# Single-residue variants of a nanobody against a SUI1 homolog

The target was the protein translation factor SUI1 homolog from Natrialbaceae.

Target sequence: MANEDDELEDMLEELDSQGDLDASQQLLSIRTESRRYDKPVTIVEGFDLPKSDLKSIASDLKSSLGTGGTVGEDHIELQGDHRDRVPDLLREHGFDVGT

Starting nanobody, numbered sequentially along the chain: EVQLVESGGGLVQPGGSLRLSCAASGFTFEYFNMYWVRQAPGKGLEWVATISAKTGSTYYVDSVKGRFTISRDNAKKSLYLQMNSLRAEDTAVYYCARRQVYYLLRSGEREKRLYRGQGTLVTVSS

All structures and binding effects here were model predictions, and experiments might show otherwise.

(1) With Y102V in CDR3, the binder was predicted to fall far short of the starting design, the first incumbent. Y102 had lain against target L49, I57, F95 and D53, and hydrogen-bonded to D53. The variant yielded no reliable pose, probably because valine could neither span this largely hydrophobic patch nor supply the hydroxyl.

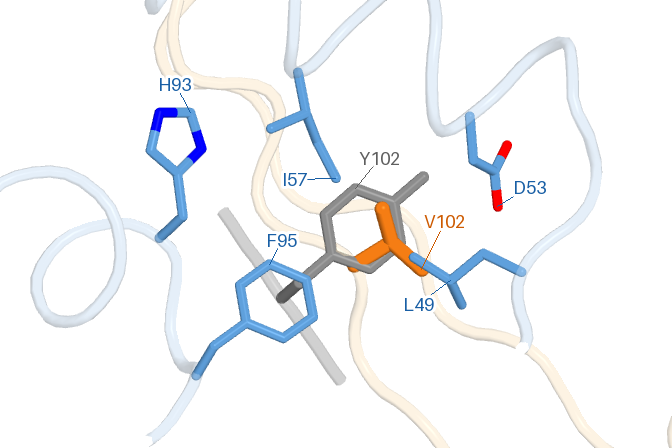
Y102V, overlaid on the incumbent's pose, with the old side chain in gray, the new one in orange and target L49, D53, I57, H93 and F95 in blue. Each close-up shows one of several predicted models, with close polar atoms joined by dashes; a bond that most other predictions lack is treated as absent in the text.

(2) The Q100K variant, also in CDR3, was expected to bind far more weakly than the incumbent. Q100 had only grazed target Q26, D48, L49 and F95, and the lysine variant could not be placed with confidence. Such light contacts did not explain the size of the loss.

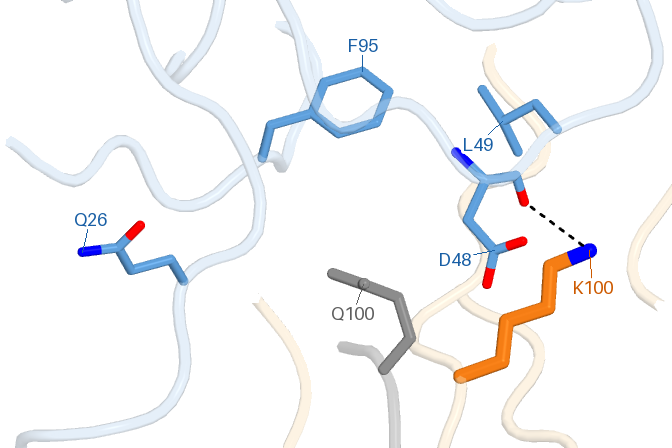
Q100K with target Q26, D48, L49 and F95.

(3) L114R in CDR3 was predicted to reduce affinity sharply relative to the incumbent. The leucine had rested on D5 and L8 in the target's N-terminal helix, and no dependable complex emerged with arginine. Although that helix is acidic, this spot appeared to need a nonpolar partner for target L8 more than an added positive charge.

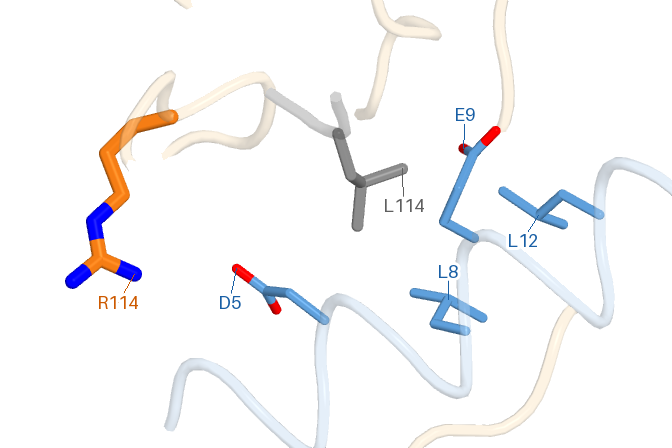
L114R, overlaid on the incumbent's pose, with target D5, L8, E9 and L12.

(4) When introduced into CDR3, Y115L impaired predicted binding. The tyrosine had made only marginal contact with target D48 and L49, and the variant's pose was uncertain. The ring may have supported the shape of the binder's loop, but the contacts alone gave no clear cause.

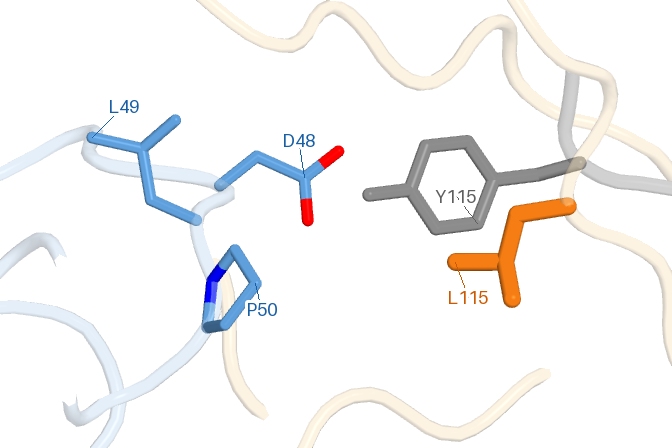
Y115L with target D48, L49 and P50.

(5) The computed binding call for R99D in CDR3 was a large loss. R99 had lain along target E9, L12 and E13 and formed salt bridges with E9 and D16. Aspartate gave no credible pose, plausibly because it both shortened the packing surface and presented a negative charge to an acidic helix.

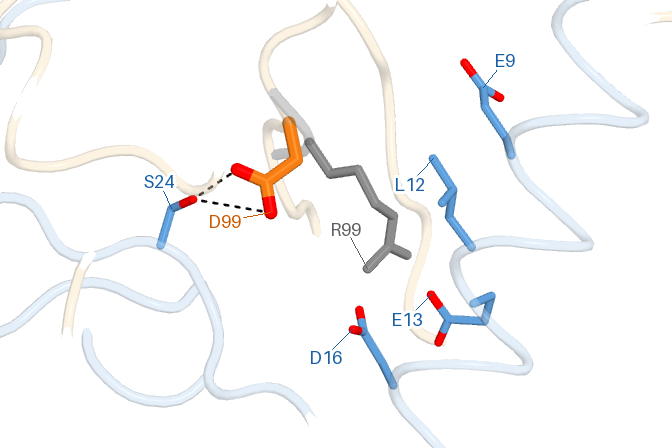
R99D with target E9, L12, E13, D16 and S24.

(6) With R113S in CDR3, the modelled binder underperformed the incumbent by a wide margin. R113 had contacted target P50 and formed a salt bridge with D53. Serine lacks the reach and charge for these contacts, which may have mattered in this background, although no reliable pose was available to confirm it.

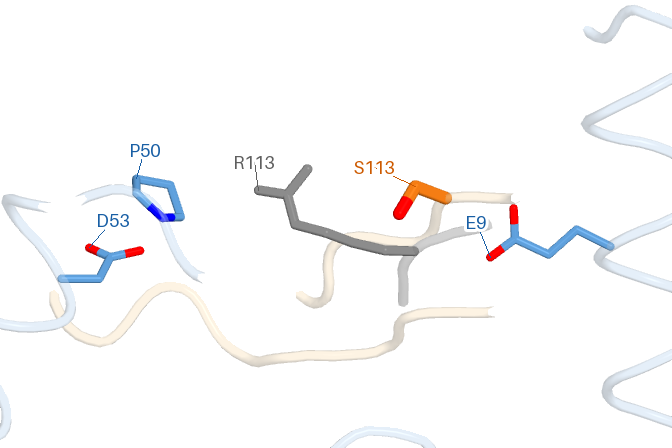
R113S with target E9, P50 and D53.

(7) The R99F variant was expected to bind more strongly than the starting design, and it became the incumbent. Phenylalanine gave up the salt bridges but kept the packing against target E9, L12 and E13, and its backbone hydrogen-bonded to target Q25. Elsewhere, binder T50 and L114 gained contacts with target L21 and E9, respectively, while binder F32 and N33 lost contacts with target S24. A ring covering target L12 and the aliphatic parts of the glutamates apparently suited this helix face better than charge pairing did.

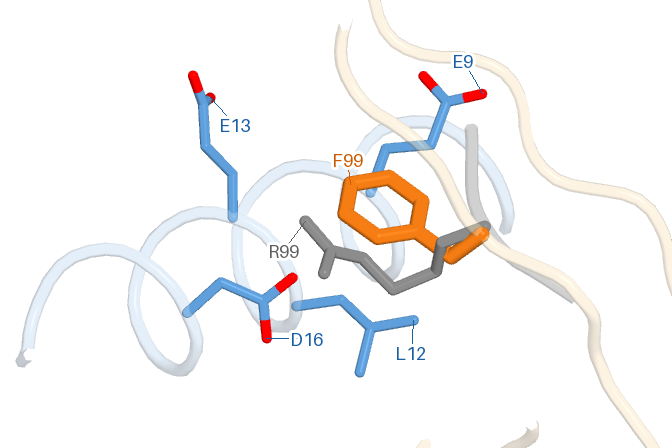
R99F with target E9, L12, E13 and D16.

(8) Q100G, compared with the new incumbent, was predicted to reduce affinity greatly. In this background Q100 had hydrogen-bonded to target Q26, whereas the glycine variant had no well-defined binding mode. Loss of that bond and a more flexible CDR3 backbone were both possible causes.

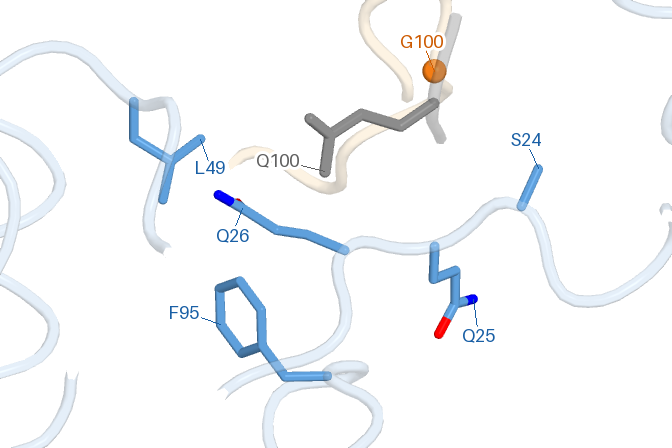
Q100G with target S24, Q25, Q26, L49 and F95.

(9) When introduced into the binder, Y102H severely impaired modelled binding. Y102 had still covered target L49, I57 and F95 while hydrogen-bonding to D53, and the variant could not be positioned reliably. Histidine is aromatic but smaller and more polar, which suggested that a ring alone was insufficient.

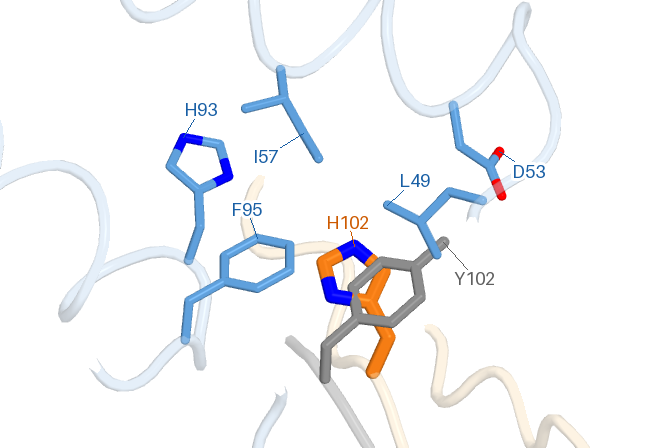
Y102H with target L49, D53, I57, H93 and F95.

(10) The predicted binding call for Y102R was a large loss. Arginine stayed against target L49 and engaged D48 through a salt bridge and a hydrogen bond to its backbone, but gave up the tyrosine's contacts with D53, I57 and F95. The pose shifted, and binder F32 separated from target Q25 and Q26. The new charge pair seemed a poor substitute for tyrosine's fit on the hydrophobic patch.

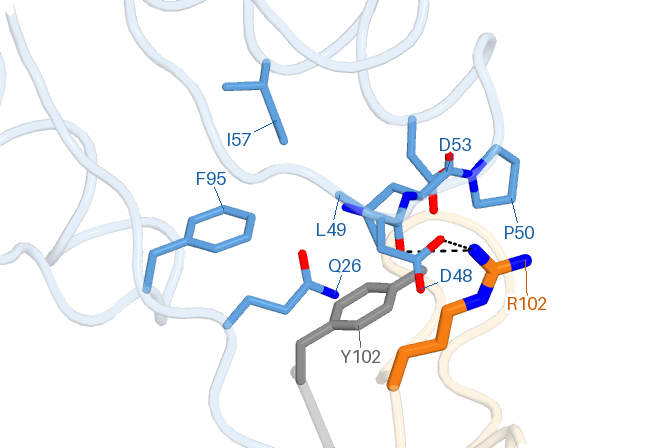
Y102R with target D48, L49, D53, I57 and F95.

(11) With R98N in CDR3, the binder was predicted to underperform the incumbent. R98 had only brushed target Q26 and D48, and asparagine made no persistent target contact. Binder F99 lost its backbone bond to target Q25, binder Y102 lost contact with target I57, and binder E111 came near the like-charged target D53. The effect may therefore have been indirect, arising from how CDR3 was seated.

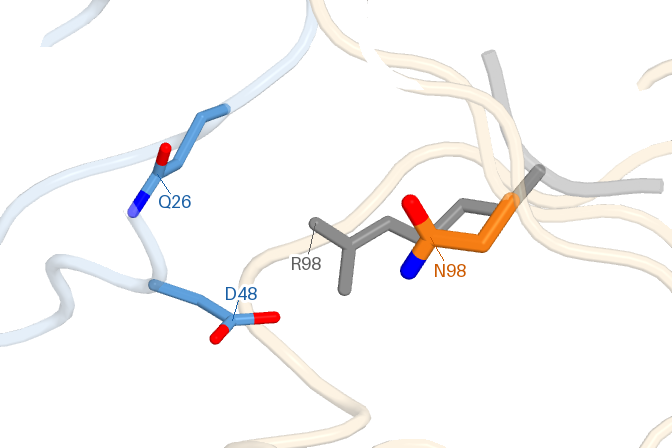
R98N with target Q26 and D48.

(12) The Y31R variant, in CDR1, was expected to show stronger binding than the incumbent, and the replacement was carried forward with R99F. Tyrosine had simply rested on target L27. Arginine formed hydrogen bonds with the L27 backbone, including through its own main chain, and also hydrogen-bonded to target S29 and contacted G46. Binder K54 reached target L27 and D96, though it also approached the positively charged R91, and some contacts with target Q25 and I57 were lost. A long, flexible hydrogen-bond donor probably made better use of the polar groups along this stretch.

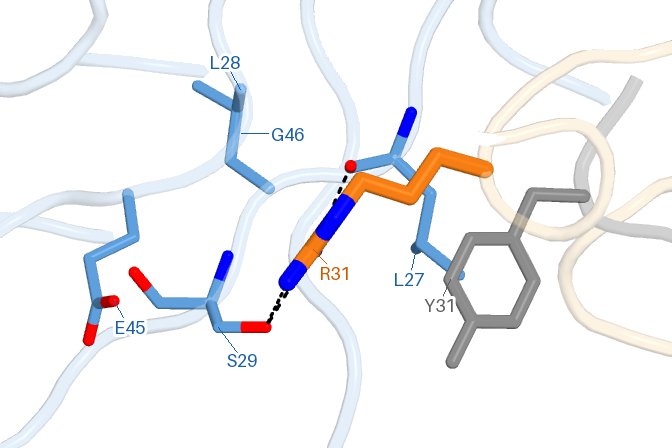
Y31R with target L27, L28, S29, E45 and G46.

(13) R113E was predicted to leave affinity about level with that of the incumbent, which was retained. Here R113 had only skimmed target P50, and glutamate sat near the like-charged target D53. A new salt bridge between binder R106 and target D60, and contact between binder A53 and target L27, may have offset the repulsion. The contrast with R113S possibly reflected the background, since this incumbent had no salt bridge at position 113 to lose.

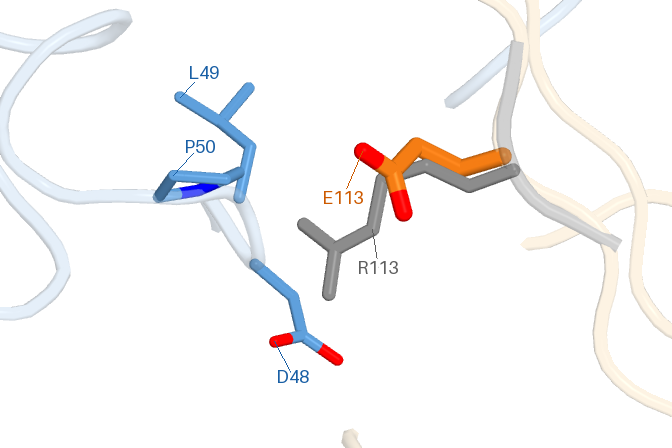
R113E with target D48, L49 and P50.

(14) When introduced into the incumbent, the reversion F99R strongly impaired predicted binding. Arginine restored the salt bridges to target E9 and D16, but of the ring's packing on E9, L12 and E13 it kept only L12. Binder R31 also lost its hydrogen bonds to target L27 and S29 and paired with D96 instead. As in variant 7, broad nonpolar packing appeared to be worth more here than complementary charge.

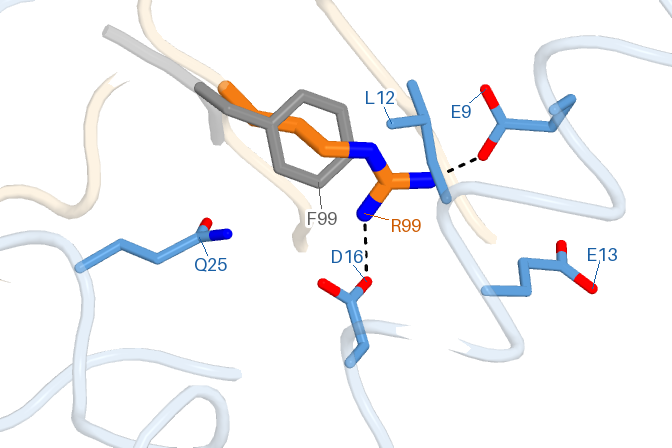
F99R with target E9, L12, E13, D16 and Q25.

(15) The computed binding call for F99S was a large loss. Serine lost the packing on target E9, L12 and E13 and made only faint contact with S24. The binder shifted, and its R31 again lost the bonds to target L27 and S29. This suggested that phenylalanine's advantage came from its large nonpolar surface and not merely from its lack of charge.

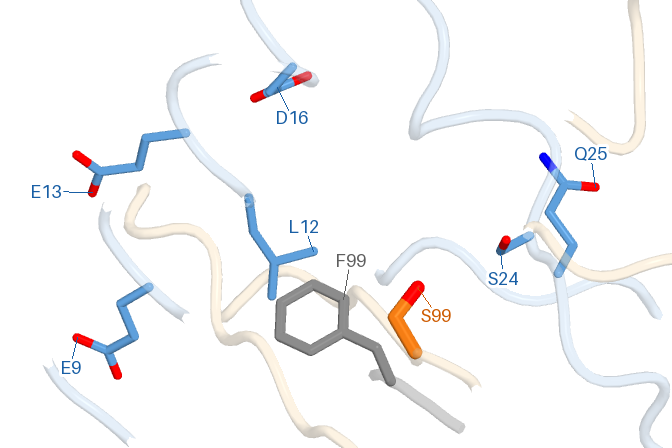
F99S with target E9, L12, E13, D16, S24 and Q25.

(16) With L104Y in CDR3, the binder was predicted to perform far below the incumbent. Leucine had fitted against D53 and I57 on a target helix, and the variant produced no trustworthy pose. The longer, more rigid tyrosine may have been too bulky for that space.

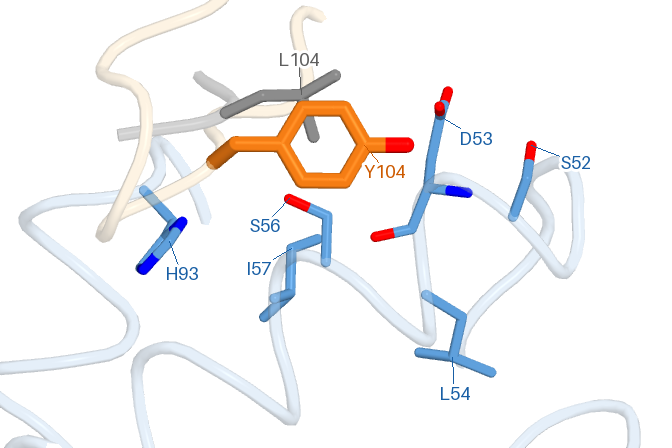
L104Y, overlaid on the incumbent's pose, with target S52, D53, L54, S56, I57 and H93.

(17) The Y59A variant, in CDR2, was expected to bind more strongly than the incumbent and replaced it. Tyrosine had contacted target D20 and L21, whereas alanine touched only L21. Binder N33 gained packing and a main-chain hydrogen bond with target Q25, and binder A53 met target L27, while binder F32 left target D48. Removing the ring may have let CDR1 and CDR2 settle more closely against this target loop.

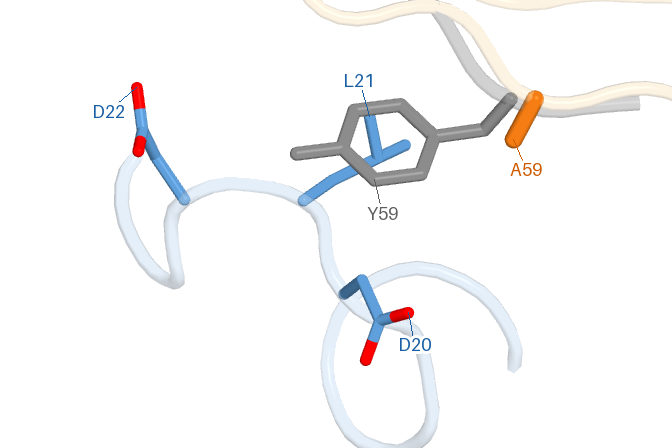
Y59A with target D20, L21 and D22.

The best design overall combined Y31R, Y59A and R99F, and was predicted to bind far better than the starting nanobody, with a confidently modelled interface.

Final sequence: EVQLVESGGGLVQPGGSLRLSCAASGFTFERFNMYWVRQAPGKGLEWVATISAKTGSTAYVDSVKGRFTISRDNAKKSLYLQMNSLRAEDTAVYYCARFQVYYLLRSGEREKRLYRGQGTLVTVSS

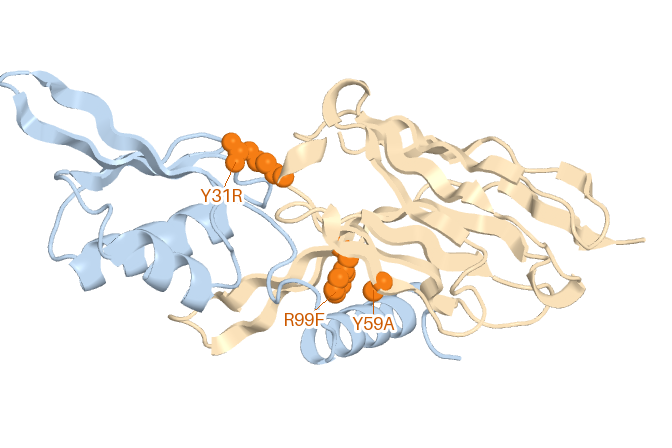
The final complex, with the target in pale blue, the binder in pale orange and the side chains from Y31R, Y59A and R99F as orange spheres.

Taken together, the predictions favored nonpolar packing at key sites on this acidic target. Its N-terminal helix was best served by a large hydrophobic ring at binder position 99 and by leucine at 114. The target patch around L49, D53, I57 and F95 favored tyrosine at binder position 102, which offered both a broad ring and a hydroxyl, and leucine over tyrosine at 104. The target stretch from L21 to S29 favored a long hydrogen-bond donor at binder position 31 and a small side chain at 59.

The predictions also favored keeping binder R98, Q100 and Y115, even where their contacts looked minor. Binder R110, K112, R113 and R116 formed salt bridges in the final model, although only position 113 was varied, with mixed results. The replacements to avoid, by these predictions, were those that traded packing for charge at binder positions 99, 102 or 114, put a small side chain at 99 or 102, or added a bulky ring at 104.